# Designing a minibinder against a Pseudomonas SMI1/KNR4 family protein

The target was an SMI1/KNR4 family protein from Pseudomonas.

Target sequence: MTPEQFLAKVAFVKQRQPAWFMAQDPDCATLQAVHEAEQSLGVKLPAPYVLFATRLNAGYFAFINLFSVAPDSDWNIVARNAEFDLPDDIVAFSDDGTGGYHAFRIDNGCCLEQVVYHDTDTGETLDTGQGFFDFVIEHAFQPEYFGLQLP

Starting binder sequence: GISEEEIERKGAEFKRKLEALGPNPSVQEIKDLLDEITADVTDEMDEFLVLHKLFNITDRHKQKSEIAAQR

Folding the sequences together gives this model.
Amino acid sequence: MTPEQFLAKVAFVKQRQPAWFMAQDPDCATLQAVHEAEQSLGVKLPAPYVLFATRLNAGYFAFINLFSVAPDSDWNIVARNAEFDLPDDIVAFSDDGTGGYHAFRIDNGCCLEQVVYHDTDTGETLDTGQGFFDFVIEHAFQPEYFGLQLP
Amino acid sequence: GISEEEIERKGAEFKRKLEALGPNPSVQEIKDLLDEITADVTDEMDEFLVLHKLFNITDRHKQKSEIAAQR
């Protein structure tokens, strides 16, 4: 999925379901905030997540919570990854509120785009088989459950 | 609006019933359970907050079942 296709799907859902986006951070983050978060994490964040962070609002993103790079966000990605004892080879970008985390796996100082799920109960990490954009569309918008026809 | 305590109560009821459906409930079984738990929620924002909780419980249930199947 291209950046333009992703943003078009988000805009379509946001227009139809504005209530799903009312509990977000008030502003998107800056590219400077991305660079500062990368320096603090010691990794390069994936391009799809950087597009999300700088073009869209974090926090409640429809039916998932997505972390922000903004230093003043309650969902700041650096603070959230420091809060829990997560494996050294992942960077969490979403907290499911039940002890699970969606994350990027780190390879040679770079986050891979593919989404993994980390279960803090078992300590195991499962590859979801999805890239970030596809993960967000499926889990945030639940098109199968709502019968959504996304453009 | 709906309280956090009521959201947690609905979440606990949903989780119990979801677990009773087994490790791999069908899409229709999940839809029916979502409808049951949200049947008395009339406010749009309240329904959003409840569904937000329930979808996260559903995802974790699926992920735990996937992890268990790999063992």

All structures and outcomes were computed rather than measured, with each effect inferred by comparing predicted interfaces.

## The middle of the binder's third helix

The binder bearing K31L/H52A/N56Q was predicted to engage the target far less tightly than the baseline, which at this point was the starting design. Binder H52 had rested against target Y60, F63 and I64 and hydrogen-bonded to N65, whereas alanine only grazed F63. The new L31 and Q56 kept their predecessors' partners, target Y145 and D96 respectively. The missing histidine was the obvious suspect, but this candidate alone could not apportion the blame.

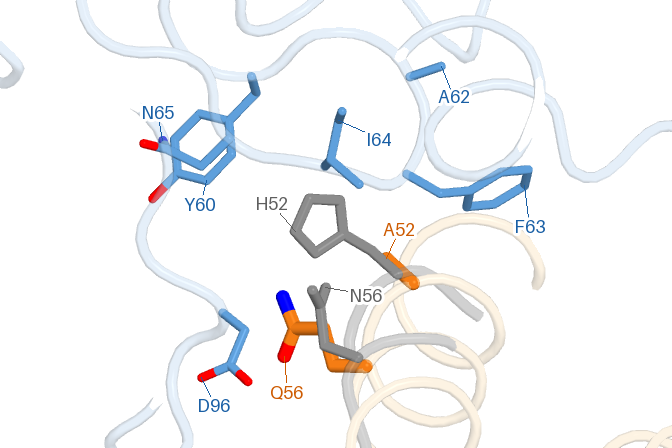
H52A and N56Q near target Y60, F63, N65 and D96, with old side chains in gray, new ones in orange and target residues in blue. The close-ups each come from a single predicted structure, whose polar contacts are dashed; only those that persist from model to model count as bonds in the text.

In the N56H variant, predicted recognition of the target was intact. Asparagine had leaned on target D96; histidine kept that contact, reached I64 and hydrogen-bonded to the backbone of F63 and D96. Extra hydrogen bonds often gain little because they replace bonds to water, which may have been the case here. The baseline stayed unchanged.

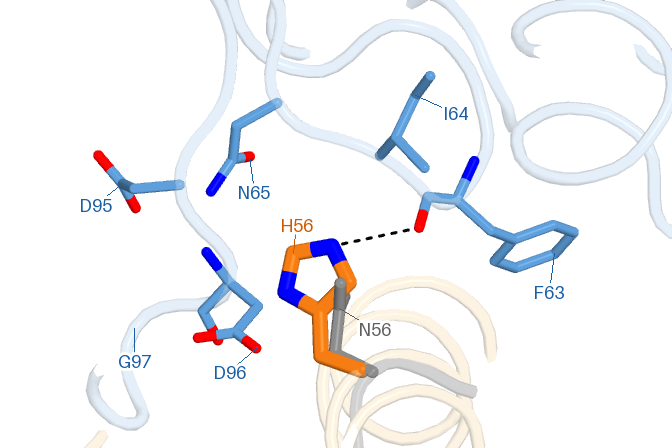
N56H beside target F63, I64 and D96.

The H52A change on its own seemed to hurt predicted binding. Alanine still met target F63 but lost Y60, I64 and the hydrogen bond to N65. Histidine offers both a flat ring for packing and nitrogens for hydrogen bonding, and this site probably used both. The loss was smaller than in the opening candidate, suggesting that another substitution had contributed there.

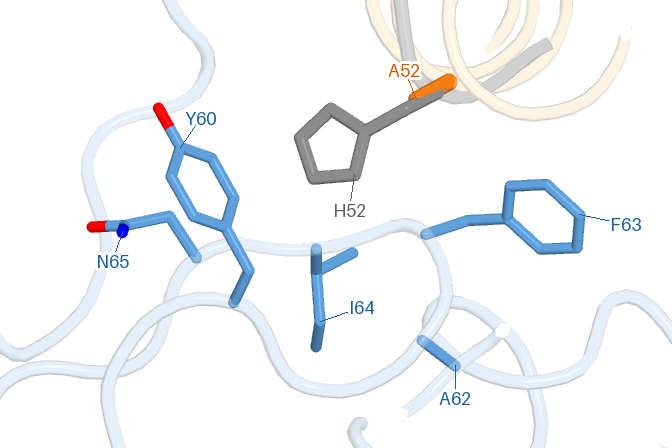
H52A beside target Y60, F63, I64 and N65.

## The edges of the interface

The binder bearing V27A/F48A/I67Q was expected to hold the target about as tightly as the baseline, and was not kept. A27 lost target Y145 and scarcely reached E144, while A48 only brushed W20 and F63, on which the phenylalanine had packed. Q67 retained target E124 and L126 and added hydrogen bonds to D119 and T122. Gains at one end may have offset losses at the other, so the result did not prove binder F48 dispensable.

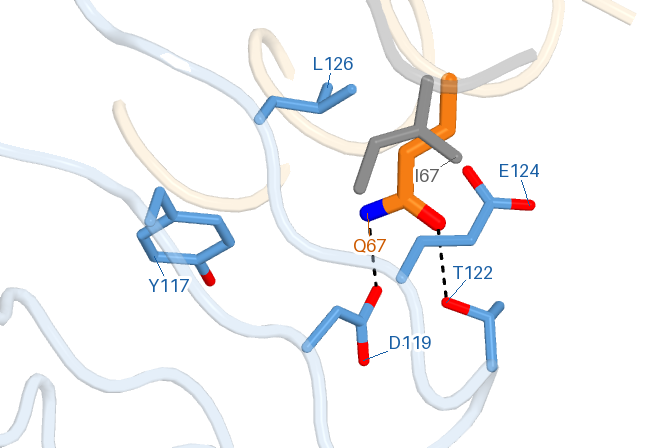
I67Q among target D119, T122, E124 and L126.

In the I30V variant, modelled recognition was essentially unchanged. Isoleucine, in the binder's second helix, had touched target Y145, and the shorter valine made no lasting contact with the target. That touch apparently contributed little, and the baseline kept I30.

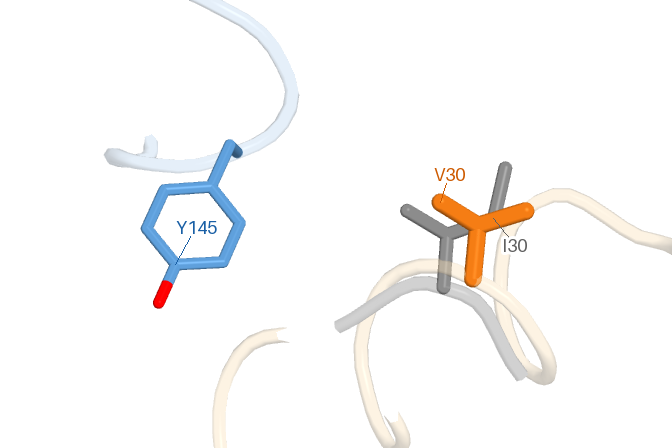
I30V near target Y145.

The V27K change seemed to do nothing to predicted binding. Valine had lain against target E144 and Y145; lysine gave up the tyrosine and formed a salt bridge with E144. An exposed ion pair may be worth no more than the packing it replaces, and V27 stayed.

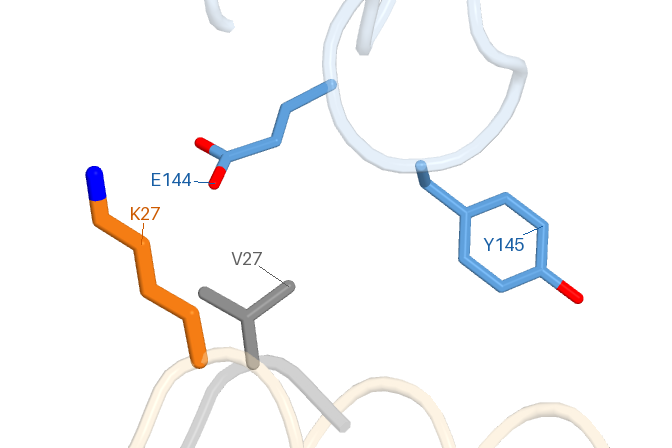
V27K beside target E144 and Y145.

The binder bearing I67M was predicted to engage the target more tightly than the baseline. Near the end of the third helix, isoleucine had contacted target E124 and L126. Methionine kept both and extended to Y117 and D119, probably because its long, unbranched side chain could lie along this stretch of target strands. This candidate became the baseline.

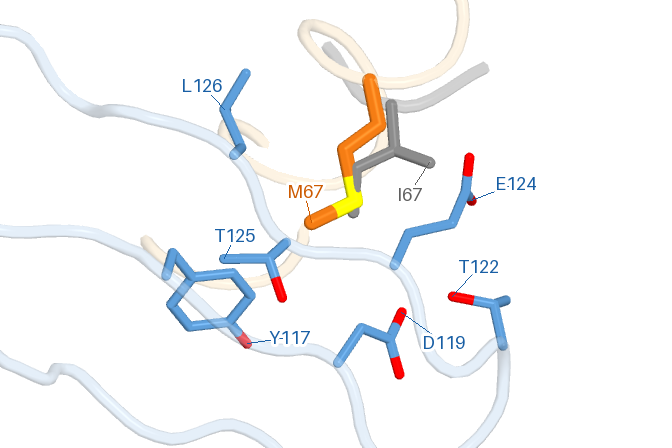
I67M against target Y117, D119, E124 and L126.

## The face around target F63

In the I30K/F55H/K64N variant, predicted recognition was far poorer. Binder position 30 made no stable contact before or after. H55 met the same target residues as phenylalanine had, F63, Q142, Y145 and F146, but put a polar ring into a largely aromatic pocket. N64 lost the lysine's salt bridge to target D119, and the hydrogen bond from binder D59 to target H102 also disappeared. Either the polar ring or the lost charge could have been costly.

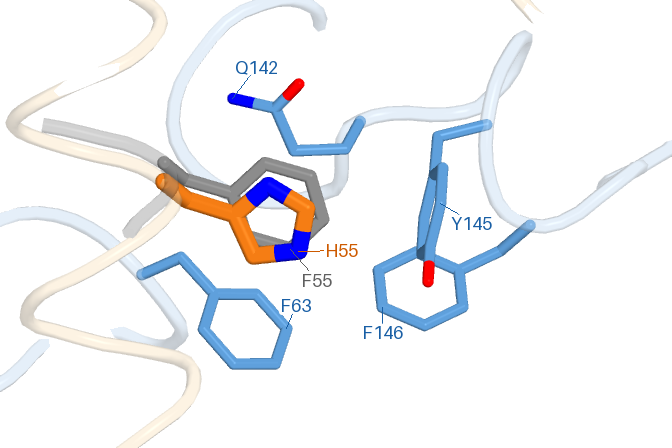
F55H among target F63, Q142, Y145 and F146.

The M45I/N56W/R71K change seemed to weaken modelled binding. I45 settled against target A19 and M22, where methionine had made only glancing contact, and K71 preserved the arginine's salt bridge to target E124. W56 spread over target N65, D96 and G97 but lacked the hydrogen bond to the F63 backbone that asparagine made in this baseline. Binder D59 again lost target H102. The bulky tryptophan was a plausible culprit, though it was not tested alone.

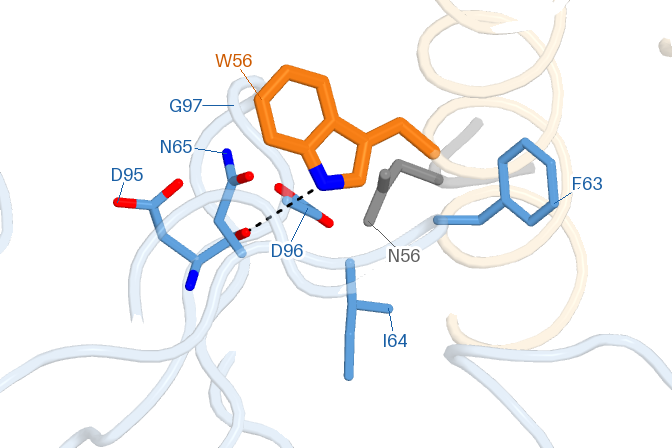
N56W beside target F63, N65, D96 and G97.

The binder bearing F48T/L51V/H52W was computed to engage the target much less tightly than the baseline. Binder F48 had covered target W20, Y60, A62 and F63, of which threonine kept only W20. V51 still touched target F63, and W52 occupied the histidine's site without its hydrogen bond to N65. Threonine and valine also favor helices less than the residues they replaced, so lost packing, lost polar pairing and a less stable helix may all have mattered.

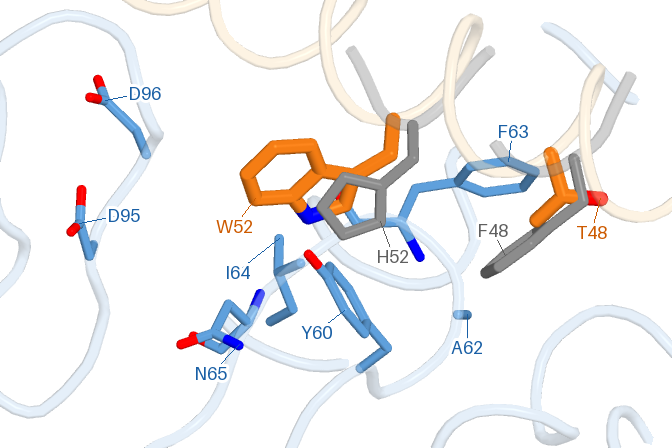
H52W and F48T near target Y60, A62, F63 and N65.

In the F55L variant, predicted recognition was poorer. Leucine contacted the same target residues, F63, Q142, Y145 and F146, so the identity of its neighbors did not explain the loss, although binder D59 did lose its bond to target H102. Phenylalanine's broad ring probably fitted this aromatic pocket better. Being hydrophobic was apparently not enough.

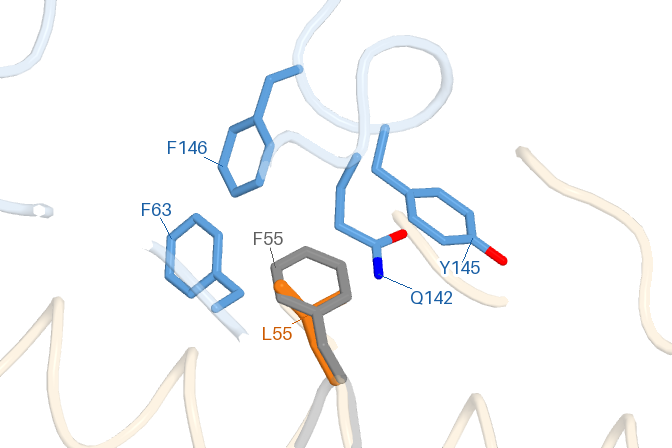
F55L among target F63, Q142, Y145 and F146.

The N56Q change seemed to leave predicted binding where it was, and was not adopted. Glutamine stayed against target D96 and moved the backbone hydrogen bond from target F63 to D95. As with histidine, the site accepted a different polar side chain without rewarding it.

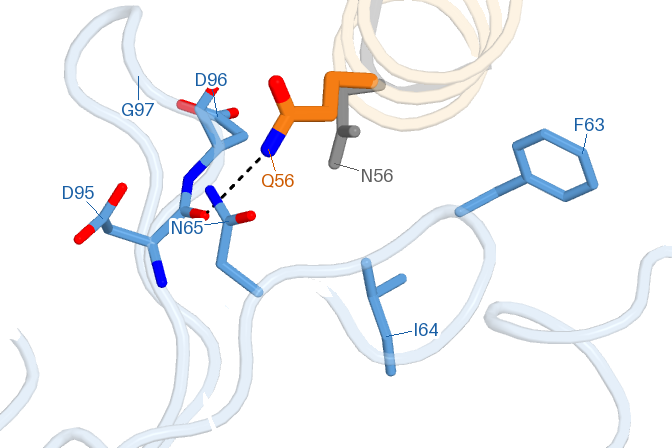
N56Q beside target F63, D95 and D96.

The binder bearing H52N/F55W/N56Y was predicted to engage the target far less tightly than the baseline. N52 kept target Y60 and hydrogen-bonded to the A62 backbone, but lost F63, I64 and N65. W55 kept the phenylalanine's neighbors, possibly crowding them, while Y56 packed on target I64, N65 and D96 and hydrogen-bonded to N65. These new contacts did not make up for the combined disturbance, whose main source remained uncertain.

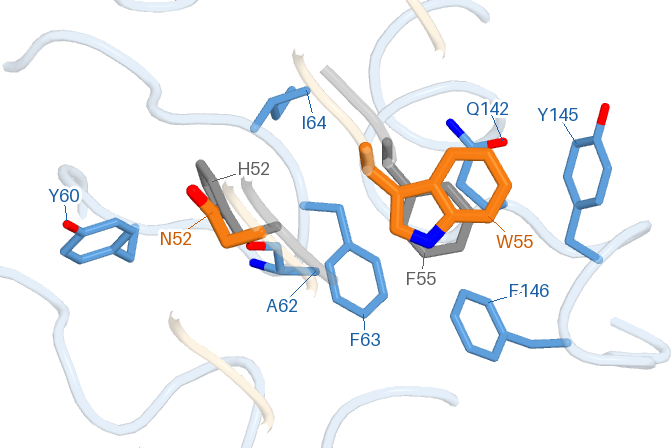
F55W and H52N near target Y60, A62, F63, Y145 and F146.

## The flanks of the central face

In the F48R/Q63R/M67L variant, modelled recognition was weaker. R48 retained target W20 and F63 and hydrogen-bonded to the A62 backbone, but lost Y60 and brought a charge into a hydrophobic patch. Binder R63 lay on target Y117, as glutamine had. L67 fell short of target Y117 and D119, and binder K64 lost its salt bridge to D119. Both ends of the helix had changed, so no single cause stood out.

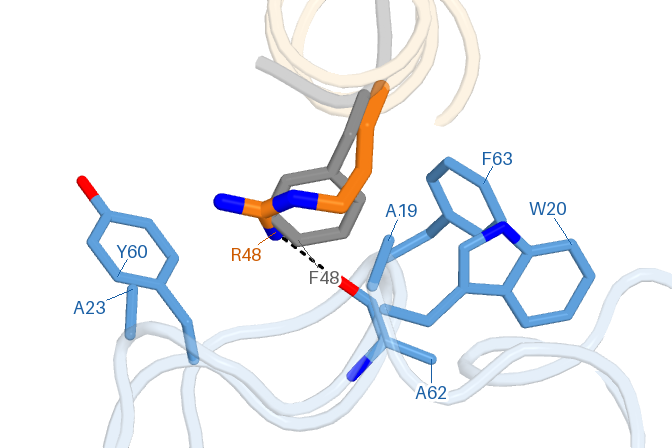
F48R among target W20, Y60, A62 and F63.

The M45I change alone seemed to make no difference to predicted binding, and was set aside. Methionine had skimmed target A19 and A23, while isoleucine sat against A19 and M22. Its neutrality suggested that the earlier M45I/N56W/R71K loss had involved one of the other substitutions.

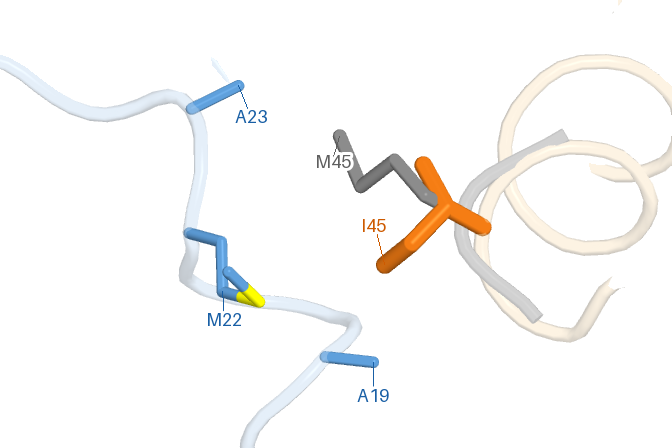
M45I beside target A19, M22 and A23.

The binder bearing K31L was expected to engage the target less tightly than the baseline. Both side chains rested on target Y145, so the contacts offered no explanation. Lysine's positive charge may have suited the neighborhood of acidic target E144, although no salt bridge was seen. This substitution may also have deepened the opening candidate's loss.

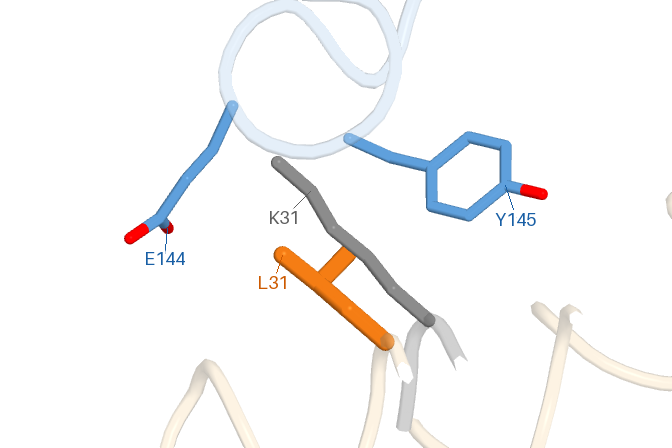
K31L beside target E144 and Y145.

In the M45F/N56L/Q63M variant, predicted recognition was better. F45 packed against target M22 and A23, replacing methionine's glancing contact. L56 stayed on target D96 without the backbone hydrogen bond, and binder M63 took over glutamine's place on target Y117. Nearby, binder F48 gained target A19 and binder L49 gained target Y60. Broader nonpolar packing was a likely reason, though no one substitution could be credited. Binder D59 lost target H102 here too, so that bond was evidently not essential. This candidate became the baseline.

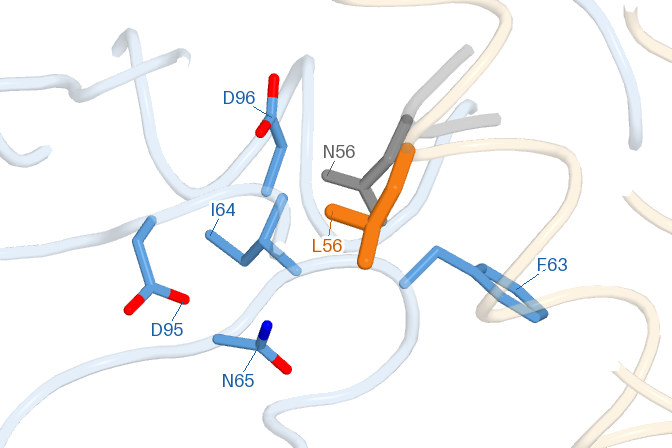
N56L beside target F63, I64, N65 and D96.

The M67L change seemed to have little effect on predicted binding. Leucine lost target T125 but kept Y117, D119, E124 and L126, including the contacts it had missed in F48R/Q63R/M67L. Reaching across this patch may therefore have mattered more than methionine itself. The baseline kept M67.

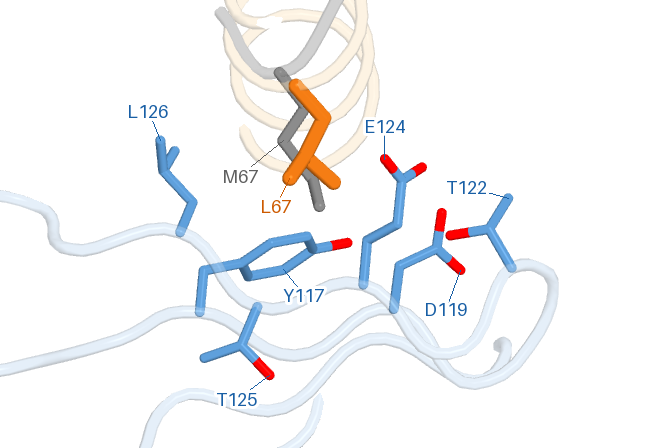
M67L against target Y117, D119, E124, T125 and L126.

## What the target asks of a binder

The best design carried M45F/N56L/Q63M/I67M. It was predicted to bind far better than the starting design, and its interface was modelled with confidence.

Final binder sequence: GISEEEIERKGAEFKRKLEALGPNPSVQEIKDLLDEITADVTDEFDEFLVLHKLFLITDRHKMKSEMAAQR

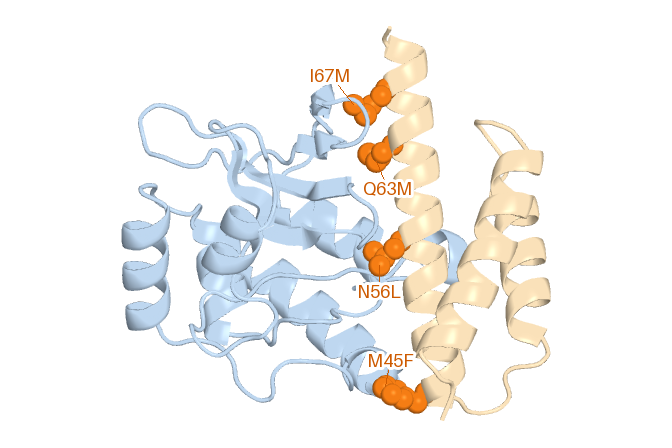
The final complex, with the target in pale blue, the binder in pale orange and the side chains that differ from the start as orange spheres.

The predictions favored a helix anchored around target F63. Binder position 55 preferred phenylalanine for the pocket of target F63, Q142, Y145 and F146, and position 52 preferred histidine, which packed on target Y60 and F63 while hydrogen-bonding to N65. Binder F48 and L51 completed this face, although neither was tested alone.

Farther along, the models favored methionine or leucine at binder position 67, spanning target Y117 to L126. Binder R60, K64 and R71 paired with the acidic target residues D96, D119, D121 and E124, and D59 hydrogen-bonded to target H139, but their individual worth was not established. Nonpolar F45, L56 and M63 were favored as a set. In the second helix, binder positions 27 and 30 tolerated the changes tried, while 31 preferred lysine to leucine.

The predictions argued against shrinking binder H52, replacing the ring of F55 or making K31 hydrophobic. They counted more tentatively against tryptophan or tyrosine at 56, polar residues at 48 and removing the charge at 64, all seen only in combinations. Added hydrogen bonds or salt bridges alone brought no predicted gain, whereas both advances came with wider nonpolar packing around an intact core.